# Designing an antibody Fv against RsbW

The target is the serine-protein kinase RsbW: MKDRFALEIEGKLENLSLIGDFIGDSMRSFGLDNHKIFEVQLAVDEACTNIIEYGYANEVGMIDIACQRKGDEIVVVIKDRGKPFDPTSVQPPDLNASLEERKAGGLGIYFMKTLMDEVKYEFKEGKNVLTMVVRVSLK

The starting Fv, with each chain numbered sequentially: VH: EVQLVESGGGLVKPGGSLKLSCTASGFTFSNYYMSWVRQTPEKRLEWVAFIFRSGSNTYYPDTVKGRFTISRDNAENTLYLQMSSLKSEDTAIYYCARVQDRTLGYWGLGTTLTVSS VL: DIQMTQSPSSLSASLGGRVTITCKASQDIGGYLAWYQHKPGKGPRLLIHYASTLEPGIPSRFSGSGSGRDYSFSISNLEPEDVATYYCLQYYNFVSFGAGTKLELK

The two are predicted to dock like this:
Amino acid sequence: MKDRFALEIEGKLENLSLIGDFIGDSMRSFGLDNHKIFEVQLAVDEACTNIIEYGYANEVGMIDIACQRKGDEIVVVIKDRGKPFDPTSVQPPDLNASLEERKAGGLGIYFMKTLMDEVKYEFKEGKNVLTMVVRVSLK
Amino acid sequence: EVQLVESGGGLVKPGGSLKLSCTASGFTFSNYYMSWVRQTPEKRLEWVAFIFRSGSNTYYPDTVKGRFTISRDNAENTLYLQMSSLKSEDTAIYYCARVQDRTLGYWGLGTTLTVSS
Amino acid sequence: DIQMTQSPSSLSASLGGRVTITCKASQDIGGYLAWYQHKPGKGPRLLIHYASTLEPGIPSRFSGSGSGRDYSFSISNLEPEDVATYYCLQYYNFVSFGAGTKLELK
Repeated sequence: MKDRFALEIEGKLENLSLIGDFIGDSMRSFGLDNHKIFEVQLAVDEACTNIIEYGYANEVGMIDIACQRKGDEIVVVIKDRGKPFDPTSVQPPDLNASLEERKAGGLGIYFMKTLMDEVKYEFKEGKNVLTMVVRVSLK
Repeated sequence: EVQLVESGGGLVKPGGSLKLSCTASGFTFSNYYMSWVRQTPEKRLEWVAFIFRSGSNTYYPDTVKGRFTISRDNAENTLYLQMSSLKSEDTAIYYCARVQDRTLGYWGLGTTLTVSS
Repeated sequence: DIQMTQSPSSLSASLGGRVTITCKASQDIGGYLAWYQHKPGKGPRLLIHYASTLEPGIPSRFSGSGSGRDYSFSISNLEPEDVATYYCLQYYNFVSFGAGTKLELK
């Protein structure tokens, strides 16, 4: 039984589907149900979209994704060499505002914070390192 | 103003195929997840497809999985639903919907598919 | 799949009156519930999201409440334009709809 999977891929919008497949396969191997798999895919898709559109800003760079199960936690680590950007420092959208009043760009970061049990960012050795944790419930 | 306009509905024989389109305007299409929902003749609403902002991931209920394909062209602000192996139970009004906060915030007017011999 | 049991299937009420529609989910959906109004020839209209939050432009005579598995939607001071079919939608795990409630005026 594998408890770790890794992917190195060019940060291009057309590669987001391959990233989604990698996450889906990894989470299924860790035993997550389809609902939780969808939530992880959504969070990772938003994180990688931010890296591609903001971190690399029309340049092509590599994205490294590692998934690991540690007991009752699944840890997803995403690394890139783009511009430093801490998604945990972005102001969350005003959820009490109407759908028309909410900023579309802030929703991706909101999804990461609400769907994951922990989100941690650091910039070290020339890389952005985003760590997302999902705690597995058997119920 | 936000507008979603579906087209491409019609009468199709069982086993046939049809492609629906939905043209979006009044918002930045590529910023939104999109969905197709249908209303059956019995007035039930059923989700039929979901697609991520870039088109990267697609999701379907078991009733249509393998027969329907959702896709999008963000340069043309257009959402598509390719349907094949159509059955009489696929007869419905098909709505294009914009996803916001995981709910369906805006809907089009719908386009009708009738599957009949 | 999360099943939504919506009651009643139809209602008939007088102008100025009040009606209540309920939805029960097959599991806890954490308040991720929306209410829609649907009139023939138009797309469904979102009235309420997150169980109780009114959309802008929706009159305050529409209201929603509930938590866990049990949710309610009410219209007070009924007006002719309220004739429609109303649906609940859960959006906790993908989406699924209640069967709808047809509202008619006497």

Every structure and binding effect described here is a computer prediction, and none has been measured.

## The heavy-chain loops

The first variant, heavy-chain Y32V + F52I with light-chain P56H, scores far below the starting design, our initial reference. Heavy-chain F52 in CDR-H2 normally lies against target F38, Q41, L42 and D45, while heavy-chain Y32 meets target A104 and light-chain P56 meets target S98. The variant cannot be placed reliably on the target. Losing two aromatic rings may cost packing, but the three changes cannot be judged separately.

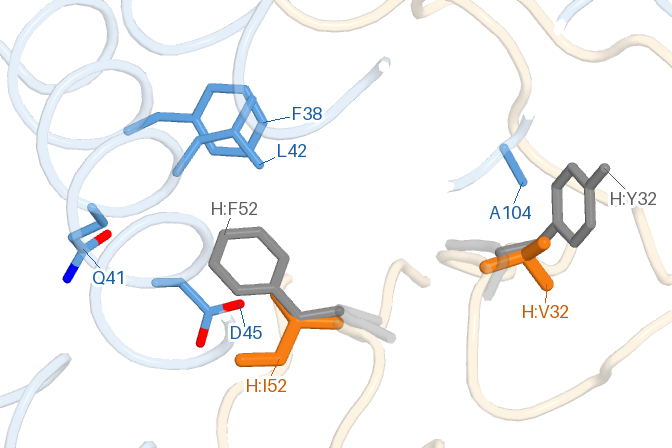
Heavy-chain F52I and Y32V laid onto the reference pose near target F38, Q41, L42, D45 and A104, with old side chains gray, new ones orange and target residues blue. The close-ups each come from a single predicted structure, whose polar contacts are dashed; the text counts only contacts that most of the models share.

Heavy-chain F52G + Q100V also underperforms by a wide margin in silico, and its pose is uncertain. Glycine removes the side chain at 52 altogether. In CDR-H3, valine cannot reproduce the hydrogen bond from heavy-chain Q100 to the backbone of target L99. Either loss could contribute.

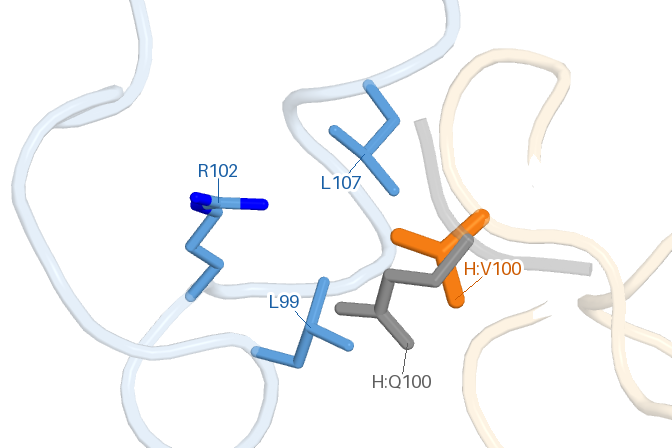
Heavy-chain Q100V laid onto the reference pose, with target L99, R102 and L107.

Heavy-chain N31R is expected to enhance affinity and becomes the reference. The CDR-H1 asparagine rests against target A104, whereas the arginine only grazes target Y54 and G105, so its own contacts do not explain the gain. The benefit may be indirect: heavy-chain Y33 replaces S56 as hydrogen-bond partner of target D45, and heavy-chain R102 bonds to the backbone of target T114.

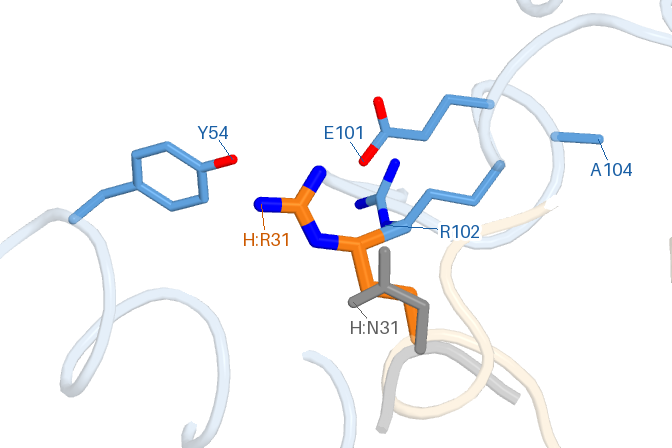
Heavy-chain N31R with target Y54, E101, R102 and A104.

Heavy-chain D101E scores about level with the reference and is not kept. In the current pose, this CDR-H3 aspartate has no stable partner. Glutamate, one carbon longer, forms a salt bridge with target R102 and touches target L107. Heavy-chain Y33 also gains packing against target E46, but heavy-chain R102 loses its bond to target T114, so the effects may cancel.

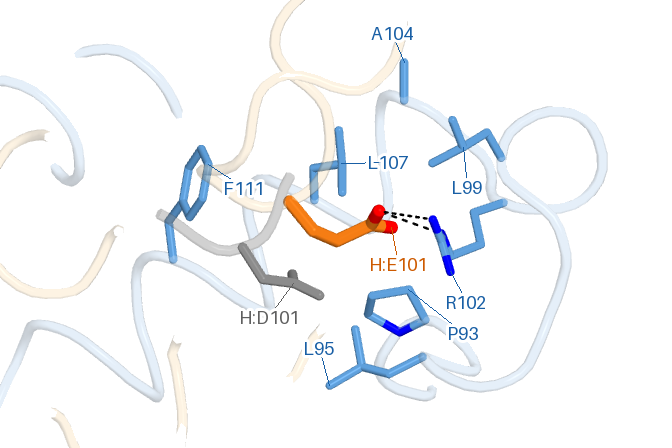
Heavy-chain D101E with target P93, L95, L99, R102, A104, L107 and F111.

Heavy-chain F52Q is expected to reduce affinity sharply, and no dependable binding mode emerges. This time position 52 changes alone. A flexible, polar amide is probably a poor substitute for a flat ring covering target L42 and the adjacent Q41 and D45.

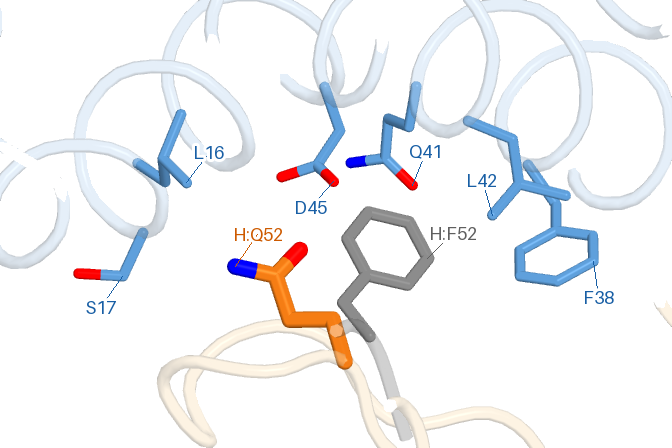
Heavy-chain F52Q with target L16, S17, F38, Q41, L42 and D45.

## CDR-H2 and the surrounding contacts

Heavy-chain S54A with light-chain Y92N outperforms the reference in silico, and both changes are carried forward. Heavy-chain 54 stays peripheral, with alanine just brushing target L16. In CDR-L3, the tyrosine makes only glancing contact with target H35 and E39, while the asparagine variant forms a backbone hydrogen bond to H35. Heavy-chain S56 also recovers its bond to target D45. A smaller residue may let CDR-L3 settle closer, though neither change is tested alone.

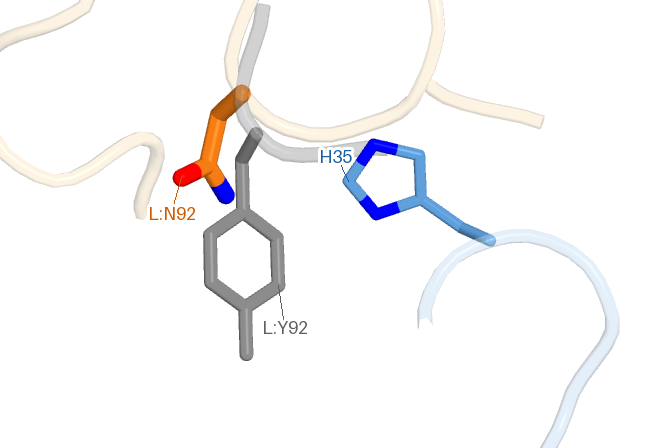
Light-chain Y92N with target H35.

Heavy-chain F52E + S56R + Y106T scores far below the new reference, with no trustworthy pose. Glutamate would put a negative charge beside target D45. Arginine adds bulk where serine fits against target L16 and S17 and bonds to D45. Threonine removes the tyrosine that touches target L99 and hydrogen-bonds to target E100. Any of these could hurt.

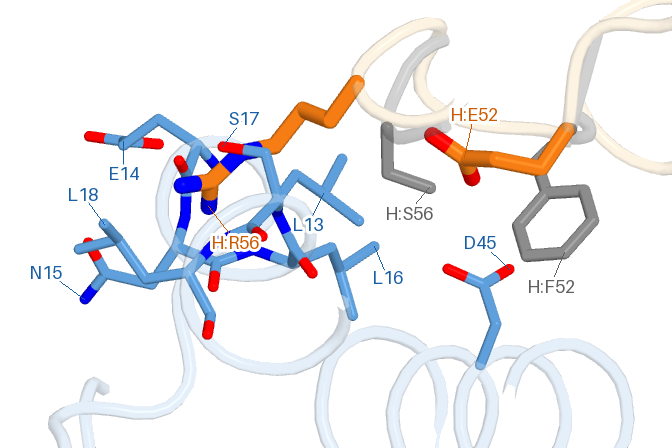
Heavy-chain S56R and F52E laid onto the reference pose, with target L13, E14, N15, L16, S17, L18 and D45.

Heavy-chain N57T underperforms in silico and is dropped. The asparagine sits lightly against target L16, G20 and Q41, and threonine keeps only faint contact with the latter two. Heavy-chain Y59 gains a bond to the backbone of target F38. Farther away, heavy-chain Y106 leaves target L99, light-chain E55 loses its salt bridge to target R102, and light-chain P56 leaves target N96. The branched side chain may nudge the whole Fv, since the local contacts explain little.

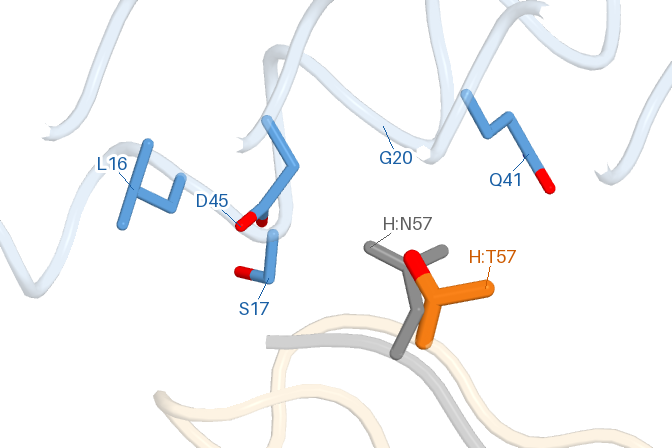
Heavy-chain N57T with target L16, S17, G20, Q41 and D45.

For heavy-chain F52K with light-chain H49E + N92Q, a large drop in affinity is predicted, and the complex is too uncertain to read contacts from. Lysine could in principle pair with target D45, but it lacks the ring's broad surface. The variant also charges a framework position near target L95 and R102 and lengthens the residue bonded to target H35, so the cause is not isolated.

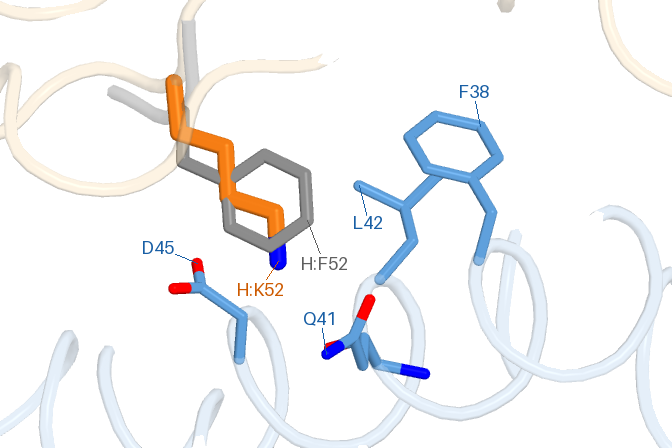
Heavy-chain F52K with target F38, Q41, L42 and D45.

Heavy-chain R53I with light-chain T53Y + N92T scores below the reference. The arginine forms a salt bridge with target E46 and lies against T49, whereas isoleucine finds no lasting partner. Light-chain 92 and F94 both lose their backbone bonds to target H35. The new light-chain tyrosine packs against target L95 and N96, which threonine hardly reaches, but the added packing apparently does not make up for the lost polar contacts.

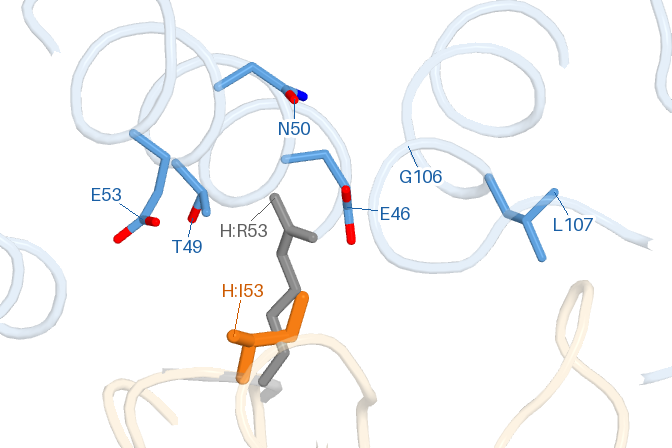
Heavy-chain R53I with target E46, T49, N50, E53, G106 and L107.

Heavy-chain R31P + R53N + G105R is expected to reduce affinity greatly, and its position on the target is unresolved. Neutral asparagine cannot keep the salt bridge to target E46. Positions 31 and 105 make only marginal contacts in the reference, but introducing proline or replacing glycine can reshape a loop, so they may matter too.

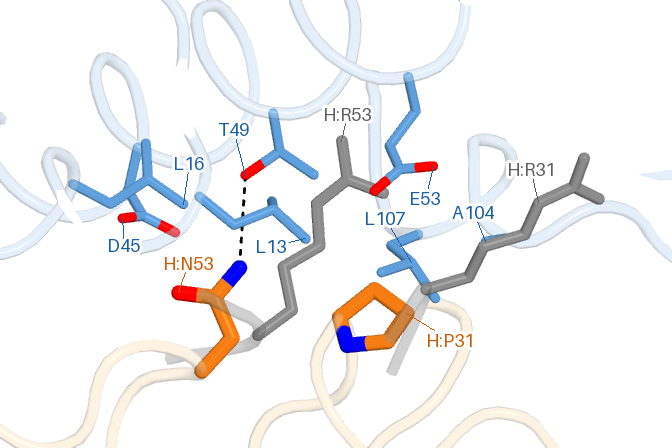
Heavy-chain R53N and R31P with target L13, L16, D45, T49, E53, A104 and L107.

## CDR-H2, CDR-H3 and CDR-L2

Heavy-chain S56G + D101E + T103V scores above the reference and replaces it. The pose shifts. Glycine gives up serine's packing and its bond to target D45, and bonds to target S17 through the backbone. Heavy-chain 101, which in the preceding reference already pairs with target R102, keeps that salt bridge and adds contact with target F111. Valine puts a nonpolar side chain against target L99, where threonine has no consistent contact.

Heavy-chain R31, Y33 and R53 gain packing against target E53, D45 and L16, respectively. The three distant contacts lost with N57T disappear here too, so they seem dispensable in this pose. D101E alone was neutral earlier, and the credit belongs to the combination.

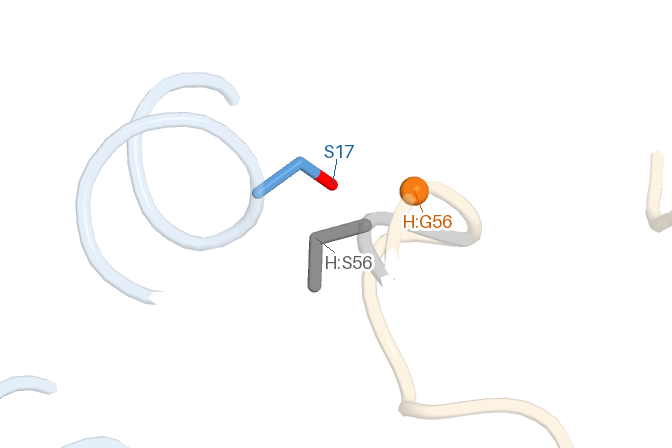
Heavy-chain S56G beside target S17, with the old binder laid onto the new pose.

Light-chain Y50F leaves predicted affinity essentially unchanged and is not adopted. The CDR-L2 tyrosine leans on target L95, while phenylalanine holds no steady contact. Neither the hydroxyl nor this contact appears to contribute much.

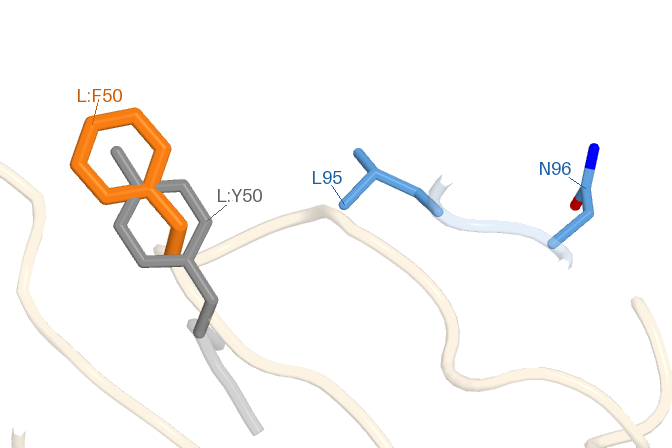
Light-chain Y50F with target L95 and N96.

Heavy-chain F52L + Y59E with light-chain T53F underperforms heavily in silico. Leucine reaches the same target residues as the ring. Glutamate at 59 still touches target F38, but loses tyrosine's packing against N34 and Q41 and its hydrogen bonds to Q41 and the F38 backbone. Light-chain F53 meets target L95 in place of N96 and A97, giving up a bond to the N96 backbone.

A few contacts form elsewhere, but the salt bridge from heavy-chain R102 to target E39 and the bond from light-chain N92 to target H35 both break. With so much changing, leucine's own effect is unknown.

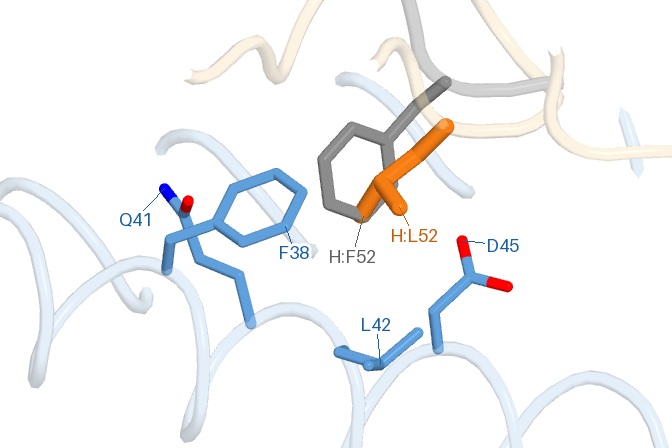
Heavy-chain F52L with target F38, Q41, L42 and D45.

Heavy-chain F52N scores far below the reference and yields no credible pose. As with glutamine, replacing the ring with an amide is enough by itself, probably because it leaves the patch around target F38 and L42 poorly covered.

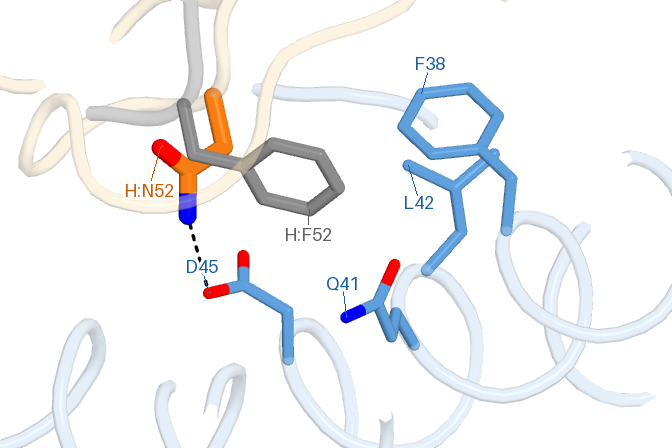
Heavy-chain F52N with target F38, Q41, L42 and D45.

## The interface as a whole

The best design carries heavy-chain N31R + S54A + S56G + D101E + T103V and light-chain Y92N. It scores far above the start, and its interface is predicted with confidence.

Its sequence is: VH: EVQLVESGGGLVKPGGSLKLSCTASGFTFSRYYMSWVRQTPEKRLEWVAFIFRAGGNTYYPDTVKGRFTISRDNAENTLYLQMSSLKSEDTAIYYCARVQERVLGYWGLGTTLTVSS VL: DIQMTQSPSSLSASLGGRVTITCKASQDIGGYLAWYQHKPGKGPRLLIHYASTLEPGIPSRFSGSGSGRDYSFSISNLEPEDVATYYCLQYNNFVSFGAGTKLELK

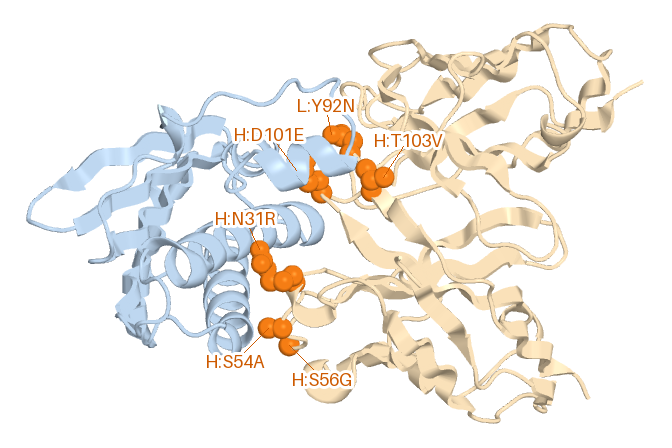
The final complex, with the target pale blue, the binder pale orange and side chains that differ from the start as orange spheres.

The predictions favor aromatic cover for the target helix bearing F38, Q41, L42 and D45. Heavy-chain F52 has the strongest evidence: every variant replacing it falls far behind, although only the two amides are tested alone and no other aromatic is tried. Heavy-chain Y33, F50 and Y59 and light-chain F94 complete this surface.

Around it, the modelled interface matches charges. Heavy-chain R31 pairs with target E53, heavy-chain R53 with target D45 and E46, heavy-chain R98 with target E100, and heavy-chain R102 with target E39. Heavy-chain E101 answers the positive charge of target R102, and nearby, nonpolar heavy-chain V103 suits target L99.

At the edges, the favored combinations use compact residues that allow backbone hydrogen bonds: heavy-chain A54 and G56 at target S17, and light-chain N92 at target H35. Light-chain 50 tolerates either tyrosine or phenylalanine.

The predictions argue against non-aromatic residues at heavy-chain 52 and threonine at heavy-chain 57. Less directly, since the evidence comes from combined changes, they also discourage removing heavy-chain R53 or Y59, or giving up the backbone bonds to target H35.